# Side-chain changes in a nanobody directed at a Trametes YCII-related domain

The site on this YCII-related domain-containing protein from Trametes poses a problem of fit. Its helices and loops present small alanines and threonines among leucines and aromatic rings, with few charges to pair with. A binder, here a nanobody (VHH), has to cover this uneven, largely nonpolar surface without burying polar groups that lack a partner.

Target sequence: MSASTPTLNLFHVYAVDKPDSQRTKHAAQHLAQNTPHFQSGVIRLGGALLPADTKSTDPDATTKLNGSFIIVQAESIDVVWGLIKKDVFYTSGEVWDLEKIFVTPVFIPLKEAKFY

Starting nanobody: QVQLQESGGGLVQPGGSLRLSCAASGLLFGWYDFGWFRQAPGKEREFVAMISSPPGRTDYADSVKGRFTISRDNGKNTVYLQMDSLKPEDTAVYYCAAGLVFKPPSRDPSGYDSWGQGTQVTVSS

Backbone model:
Amino acid sequence: MSASTPTLNLFHVYAVDKPDSQRTKHAAQHLAQNTPHFQSGVIRLGGALLPADTKSTDPDATTKLNGSFIIVQAESIDVVWGLIKKDVFYTSGEVWDLEKIFVTPVFIPLKEAKFY
Amino acid sequence: QVQLQESGGGLVQPGGSLRLSCAASGLLFGWYDFGWFRQAPGKEREFVAMISSPPGRTDYADSVKGRFTISRDNGKNTVYLQMDSLKPEDTAVYYCAAGLVFKPPSRDPSGYDSWGQGTQVTVSS
């Protein structure tokens, strides 16, 4: 039997907060849990959602965060769900609406992007 | 786990310039606002400047406006304080501070969760 280097696929995760989300309460733990994933490259990109009427440049935008998105590089969608289900935003029951978490394979033809 | 390390302090004549650096590690840099504070002997720690998460709004104490410029380099996880037209009154230990973006940007030290050890700036008259 031989081991092979797996082809790593890209997935988009889009997770909407509950209306009464306790995001701020869990944010430090959430960021600490995910820091190694950004460092290892398992999470390629990530951020938070804003309400439709909020611009990312509004001075108070970060007080209005109402969801999360990430791009994950993983062998399969099951690996991605494994990460999601260990996240304090999932396990606390107080941040993400568990009926509004969407994981979709994605094709990203751009090599890199710069913001700011 | 978040670590902040200041550098660039030193001795300078009035009217001179210094650039302080704050290297940040153990964090996702973009989720933090950063501030510079200073403390002279016998005085309370006072606000100098802050820069918010990208796109990077800045705020300055009145005493340093027009002379000091805060900036951040997200690619290097580093915050800078360019200090021009230095005065003896600027003599202090300068501290870098980091706070999660979920609180409003603050001039108050209590708005920041992590602090560096400080770097001495001395402006001889």
């Amino acid at each position: 039997m031989s081991a092979s280097t797996p082809t790593l696929n890209l997935f988009h995760v889009y997770a909407v907060d509950k209306p009464d989300s306790q995001r701020t309460k869990h944010a430090a733990q959430h960021l600490a849990q995910n820091t190694p994933h950004f460092q290892s490259g398992v999470i390629r990109l990530g951020g938070a959602l804003l309400p439709a009427d909020t611009k990312s440049t509004d001075p108070d935008a970060t007080t209005k965060l109402n969801g999360s998105f990430i791009i994950v590089q993983a062998e399969s969608i099951d690996v991605v769900w494994g990460l999601i289900k260990k996240d304090v935003f999932y396990t606390s029951g107080e941040v993400w609406d568990l009926e509004k978490i969407f994981v979709t394979p994605v094709f990203i033809p751009l090599k890199e992007a710069k913001f700011y | 786990q978040v670590q902040l390390q200041e550098s660039g302090g030193g001795l300078v004549q009035p009217g001179g310039s210094l650039r302080l650096s704050c290297a940040a590690s153990g964090l996702l840099f973009g989720w933090y606002d950063f501030g510079w504070f200073r403390q002279a002997p016998g005085k309370e720690r006072e606000f100098v400047a802050m820069i918010s998460s990208p796109p990077g709004r800045t705020d300055y104490a009145d005493s340093v406006k027009g002379r000091f410029t805060i900036s951040r380099d997200n690619g290097k996880n580093t915050v800078y304080l360019q200090m021009d037209s230095l005065k003896p009154e600027d003599t202090a230990v300068y501290y870098c501070a980091a706070g999660l973006v979920f609180k409003p940007p603050s001039r108050d030290p209590s708005g920041y969760d992590s602090w560096g050890q400080g770097t001495q700036v001395t402006v001889s008259s």

All structures and outcomes here are computed by comparing predicted interfaces, and none is measured. Numbering runs sequentially along each chain and follows no antibody scheme.

In the starting design, CDR1 places Leu28 against target Thr35 and Phe38, and Trp31 against target Leu31, Gly47 and Leu65. CDR2 reaches target Thr57, Pro59 and Tyr116, while CDR3 meets target Ala27, Ala28, Leu31, Thr62 and Leu65. Each round applies its changes to the current lead, which is initially this nanobody.

## Round 1: Pro54Asn/Val101Pro

The Pro54Asn/Val101Pro variant is predicted to be far less able to bind the target, and the current lead stands. In the lead, binder Pro54 rests on target Tyr116, and binder Val101 both touches target Thr62 and forms a backbone hydrogen bond to it. The variant cannot be placed reliably on the target. Proline lacks an amide hydrogen and restricts the backbone, so it may disrupt that bond, although Asn54 could also contribute.

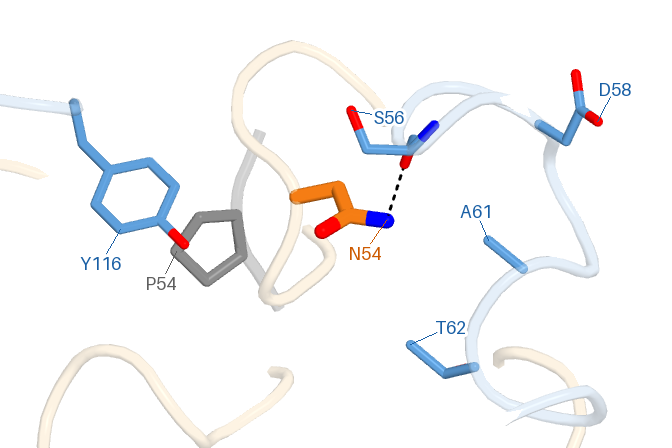
Pro54Asn is shown near target Thr62 and Tyr116, with the old side chain gray, the new one orange and target residues blue. The close-ups each come from a single predicted structure, whose polar contacts are dashed; the text counts only contacts that most of the models share.

## Round 2: Pro54Asp/Arg57Ser/Phe102Tyr

Pro54Asp/Arg57Ser/Phe102Tyr, applied to the current lead, yields a looser predicted binder and is dropped. Binder Asp54 loses target Tyr116, and binder Ser57 keeps neither the arginine's hydrogen bond to the target Thr57 backbone nor its contact with target Pro59. Binder Tyr102 retains target Ala27 and Leu65 but trades Leu31 for Arg23 and Thr24. The lost CDR2 contacts plausibly outweigh anything the tyrosine adds.

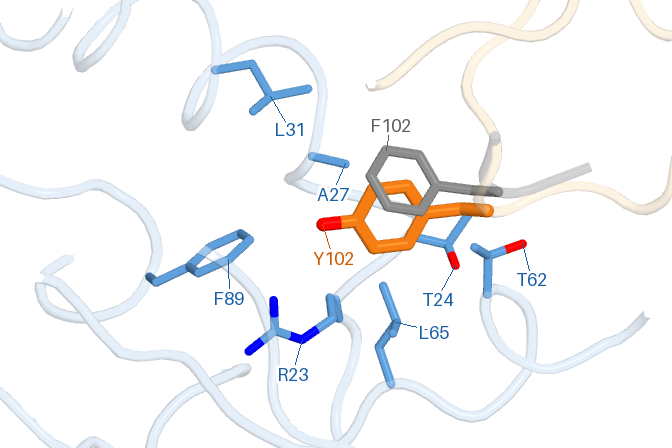
Phe102Tyr is shown among target Arg23, Thr24, Ala27, Leu31 and Leu65.

## Round 3: Pro55Ala/Val101Ile/Phe102Val

With Pro55Ala/Val101Ile/Phe102Val, the nanobody is expected to grip the target worse, so the current lead is kept. Binder Pro55 normally lies against target Tyr116, and binder Phe102 spans target Ala27, Leu31 and Leu65. Alanine and valine offer less nonpolar surface and may leave these patches underfilled, but the variant's placement is too uncertain to confirm this.

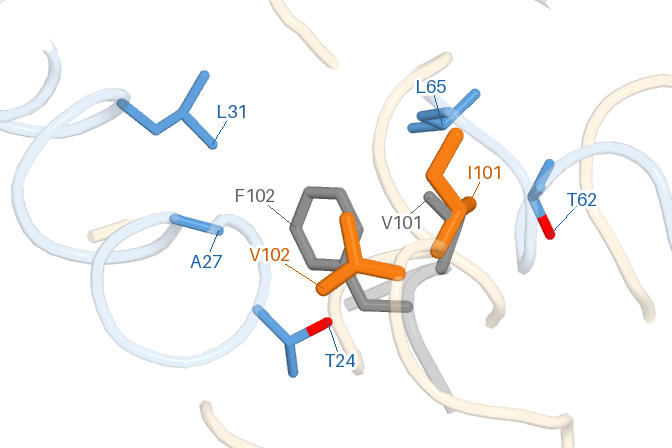
Phe102Val and Val101Ile appear beside target Ala27, Leu31, Thr62 and Leu65.

## Round 4: Leu28Asn/Pro55Ile

The Leu28Asn/Pro55Ile variant is modelled as much less able to bind, and it is discarded. No dependable arrangement of the complex emerges. Asparagine puts a polar amide where binder Leu28 meets target Thr35 and Phe38, and such a group is costly to bury without hydrogen bonds. Losing binder Pro55 may also loosen the turn that faces target Tyr116.

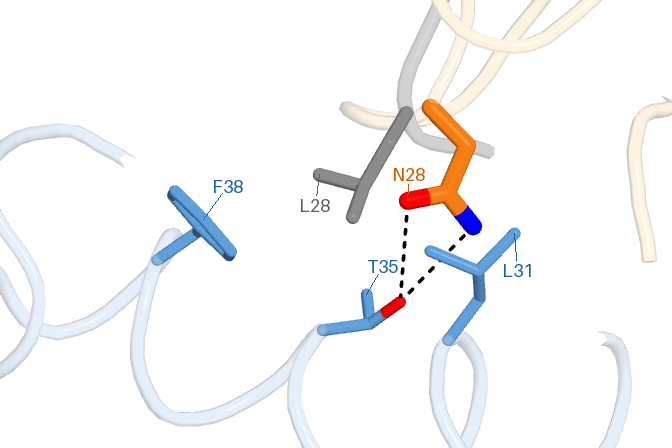
Leu28Asn is shown with target Leu31, Thr35 and Phe38.

## Round 5: Asp33Asn/Val101Leu/Phe102Leu

Applying Asp33Asn/Val101Leu/Phe102Leu yields a far looser binder in the prediction, and the current lead is unchanged. Binder Asp33 has no persistent target contact, whereas Val101 and Phe102 hold CDR3 against target Thr62, Ala27, Leu31 and Leu65. The variant has no trustworthy pose to inspect. Both leucines preserve nonpolar character, so shape may matter here, though an indirect effect of Asn33 remains possible.

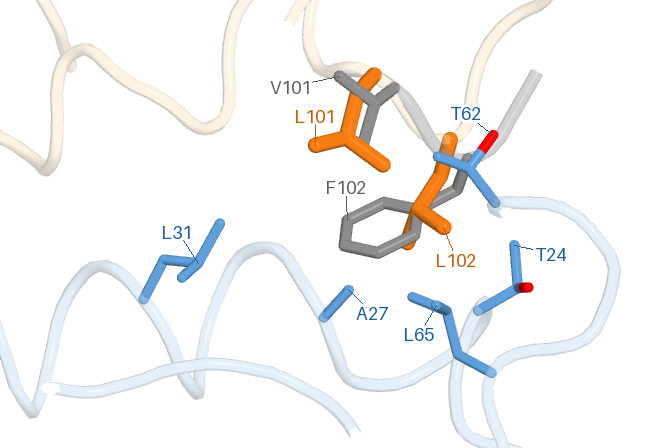
Phe102Leu and Val101Leu are drawn with target Ala27, Leu31, Thr62 and Leu65.

## Round 6: Ser53Asp/Pro55Arg/Leu100Phe

With Ser53Asp/Pro55Arg/Leu100Phe, the computed grip on the target is worse, and the changes are not kept. Binder Phe100 adds target Leu31 to the leucine's contact with target Ala28, but binder Arg55 gives up target Tyr116. Binder position 53 makes no lasting contact as either serine or aspartate. The likely cost lies in replacing a compact, rigid ring with a flexible, charged chain, although this round does not isolate it.

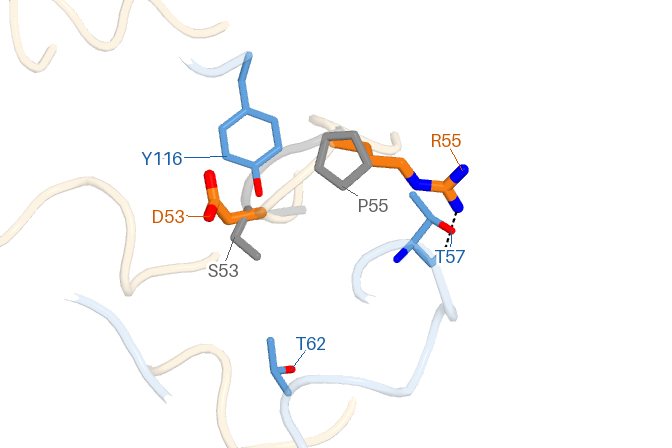
Pro55Arg and Ser53Asp are shown with target Thr57, Thr62 and Tyr116.

## Round 7: Val101Ile/Phe102Ile/Pro104Asn

The Val101Ile/Phe102Ile/Pro104Asn variant is predicted to be better able to bind the target and becomes the current lead. Binder Ile101 preserves the packing and backbone hydrogen bond at target Thr62. Binder Ile102 keeps target Leu65 while shifting from Ala27 and Leu31 to Arg23 and Thr24, and binder Asn104 reaches target Thr63, which the proline did not. Elsewhere, binder Trp31 gains target Ala48 and binder Leu100 gains target Ala27.

The loop appears to settle into a broader fit. Ile101 also occurs in the unsuccessful round 3 variant, so the accompanying changes evidently matter.

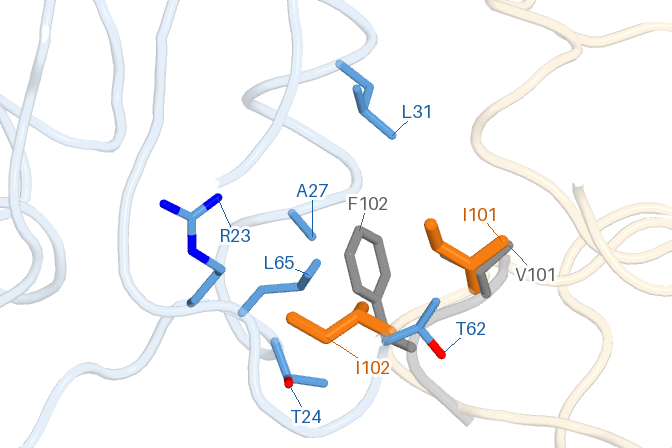
Phe102Ile and Val101Ile appear among target Arg23, Thr24, Thr62 and Leu65.

## Round 8: Asn104Pro/Gly111Ser

Asn104Pro/Gly111Ser, applied to the current lead, is expected to yield a looser binder and is set aside. Restoring binder Pro104 removes the contact with target Thr63, and binder Ile102 loses target Leu65. Binder position 111 has no stable contact in either form. This suggests that Asn104 helps seat CDR3, although Ser111 might alter the loop as well.

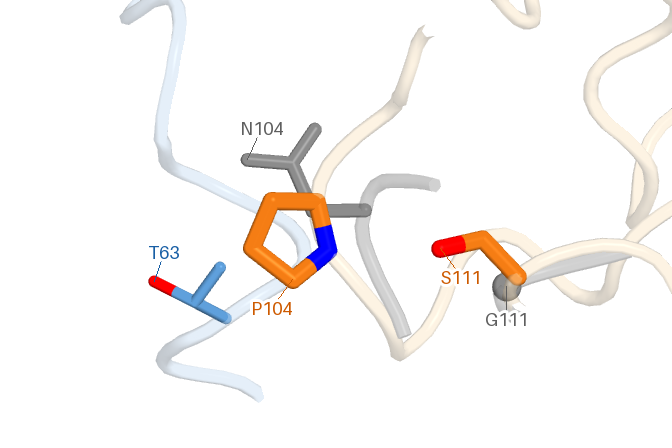
Asn104Pro and Gly111Ser are shown with target Thr63.

## Round 9: Pro54Leu/Ile101Arg/Ile102Asn

With Pro54Leu/Ile101Arg/Ile102Asn, the nanobody is predicted to grip far worse, and the current lead stays. The variant finds no well-defined position on the target. Charged and polar groups replace the isoleucines that lie against target Thr62, Arg23, Thr24 and Leu65, probably sacrificing nonpolar packing. The removal of binder Pro54 from beside target Tyr116 may add to the loss.

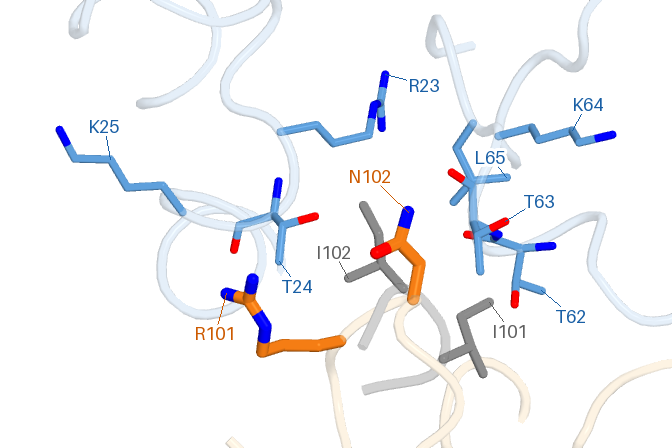
Ile102Asn and Ile101Arg are laid onto the earlier design's pose, near target Arg23, Thr24, Thr62 and Leu65.

## Round 10: Leu28Phe/Arg57Ile

The Leu28Phe/Arg57Ile variant is computed to be far less able to bind and is rejected. In the current lead, binder Leu28 sits against target Thr35 and Phe38, and binder Arg57 against target Pro59. The new contacts cannot be assigned with confidence. A rigid phenyl ring may fit poorly against that helix, while isoleucine lacks the arginine's reach.

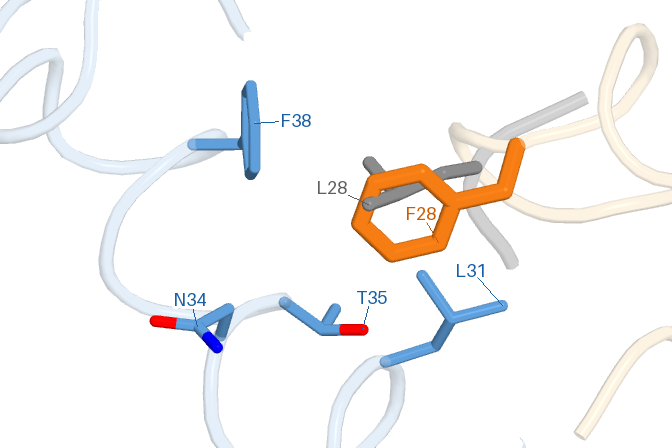
Leu28Phe is drawn beside target Leu31, Asn34, Thr35 and Phe38.

## Round 11: Gly26Asn/Leu100Met

Gly26Asn/Leu100Met yields a tighter predicted binder, which takes over as the current lead. Binder Met100 keeps target Ala27 and Ala28 and extends to target Leu31, which binder Tyr32 now also meets. Binder Asn26 only grazes target Thr35, where the glycine had no regular contact. Flexible, unbranched methionine may follow the helix surface more closely than leucine, but the credit cannot be divided between the changes.

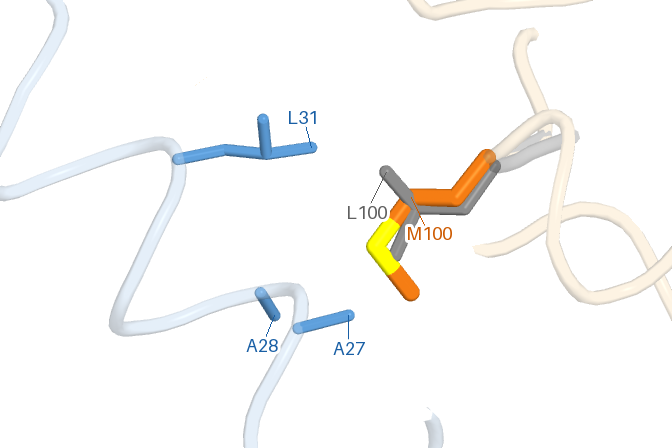
Leu100Met is shown with target Ala27, Ala28 and Leu31.

## Round 12: Leu27Val/Tyr32Phe/Ile102Phe

With Leu27Val/Tyr32Phe/Ile102Phe, the modelled grip is much worse, and the current lead is retained. Binder Phe102 keeps target Leu65 but leaves Arg23 and Thr24 for Ala27 and Leu31. Meanwhile, binder Met100 loses target Ala27 and binder Phe32 loses target Leu31, which suggests that the ring at 102 competes with them for the same surface.

Gains elsewhere do not compensate. Binder Val27 meets target Phe38 and Gln39, where the leucine only brushed Thr35, and binder Leu28 picks up target Leu31.

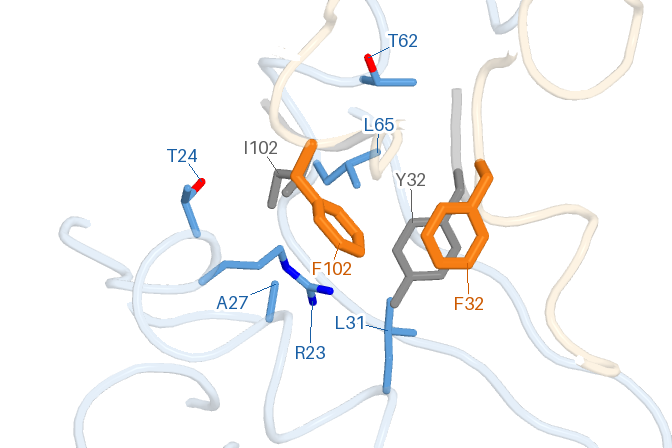
Ile102Phe and Tyr32Phe appear with target Arg23, Thr24, Ala27, Leu31 and Leu65.

## Round 13: Leu28Tyr/Arg57Gln/Lys103Arg

The Leu28Tyr/Arg57Gln/Lys103Arg variant is expected to be far less able to bind and is not carried forward. Binder Tyr28 holds target Phe38 but loses Thr35. The faint contacts of binder Arg57 with target Pro59 and of binder Lys103 with target Thr24 also disappear. As in round 10, an aromatic ring may suit binder position 28 poorly, although both rounds also replace Arg57.

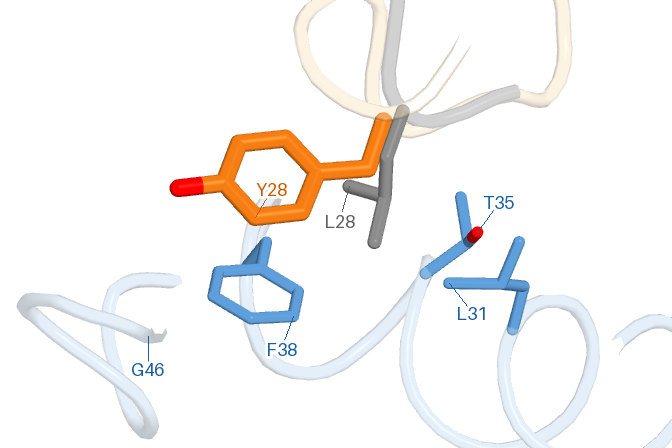
Leu28Tyr is shown near target Leu31, Thr35, Phe38 and Gly46.

## Round 14: Leu28Ile/Trp31Phe/Asp113Glu

Leu28Ile/Trp31Phe/Asp113Glu, applied to the current lead, is predicted to yield a tighter binder, and all three changes are kept. Binder Ile28 adds target Asn34 to Thr35 and Phe38. Binder Phe31 retains target Leu31 and Gly47 but gives up Ala48, and binder position 113 has no steady contact before or after. Isoleucine's branching and the smaller ring may together seat CDR1 more snugly, though the contacts explain the gain only in part.

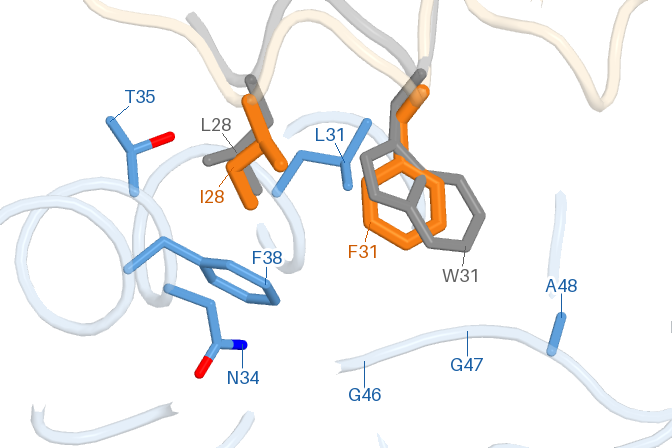
Trp31Phe and Leu28Ile are drawn with target Leu31, Asn34, Thr35, Phe38, Gly47 and Ala48.

## Round 15: Ile101Phe/Asn104Asp

With Ile101Phe/Asn104Asp, the nanobody's predicted grip is far worse, and the current lead stands. No reliable bound geometry emerges. Phenylalanine may be too bulky to preserve the packing and backbone hydrogen bond of binder Ile101 at target Thr62. Aspartate also introduces a charge, potentially costly to bury, where binder Asn104 lies against target Thr63.

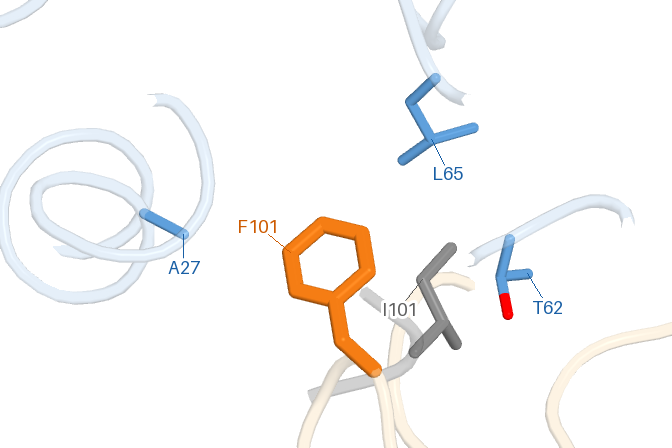
Ile101Phe is shown beside target Ala27, Thr62 and Leu65.

## The resulting design

The best design overall comes from round 14 and carries Gly26Asn/Leu28Ile/Trp31Phe/Leu100Met/Val101Ile/Phe102Ile/Pro104Asn/Asp113Glu. It is predicted to bind far better than the starting nanobody, with moderate confidence in the modelled interface.

Final sequence: QVQLQESGGGLVQPGGSLRLSCAASNLIFGFYDFGWFRQAPGKEREFVAMISSPPGRTDYADSVKGRFTISRDNGKNTVYLQMDSLKPEDTAVYYCAAGMIIKNPSRDPSGYESWGQGTQVTVSS

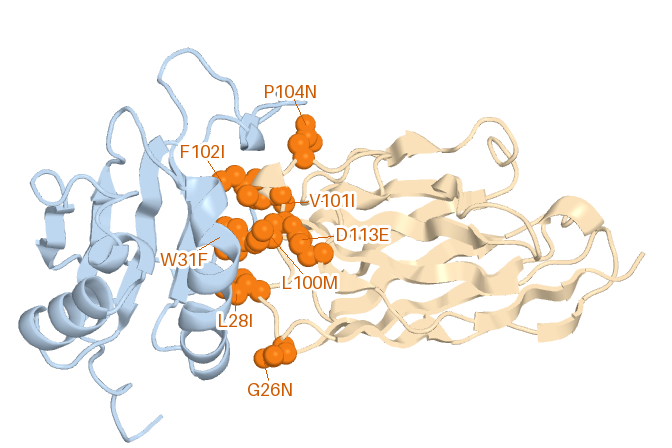
The whole final complex is shown with the target pale blue, the binder pale orange and the side chains that differ from the start as orange spheres.

## What the target wants from a binder

The predictions favor closely fitted, medium-sized nonpolar side chains, although every positional preference is inferred from changes made in combination. In CDR1, they favor a branched aliphatic residue, Ile28, against target Asn34, Thr35 and Phe38. The aromatic binder residues Phe31 and Tyr32 cover target Leu31, and Phe31 also reaches target Gly47. In CDR2, they favor rigid Pro54 and Pro55 against target Tyr116. Every variant that replaces either proline fares worse, as does every one that replaces binder Arg57, even though its contacts fade in later leads.

In CDR3, the predictions favor flexible Met100 across target Ala27, Ala28 and Leu31, and a beta-branched residue at binder position 101 that keeps the backbone hydrogen bond to target Thr62. Binder Ile102 covers target Arg23, Thr24 and Leu65, binder Lys103 lies against target Thr24, and neutral binder Asn104 meets target Thr63.

On the binder, the predictions argue against polar or aromatic residues at 28, against proline, leucine, arginine or phenylalanine at 101, and against proline or aspartate at 104. At 102, they disfavor a polar side chain, or a return to phenylalanine once Met100 occupies the neighboring surface.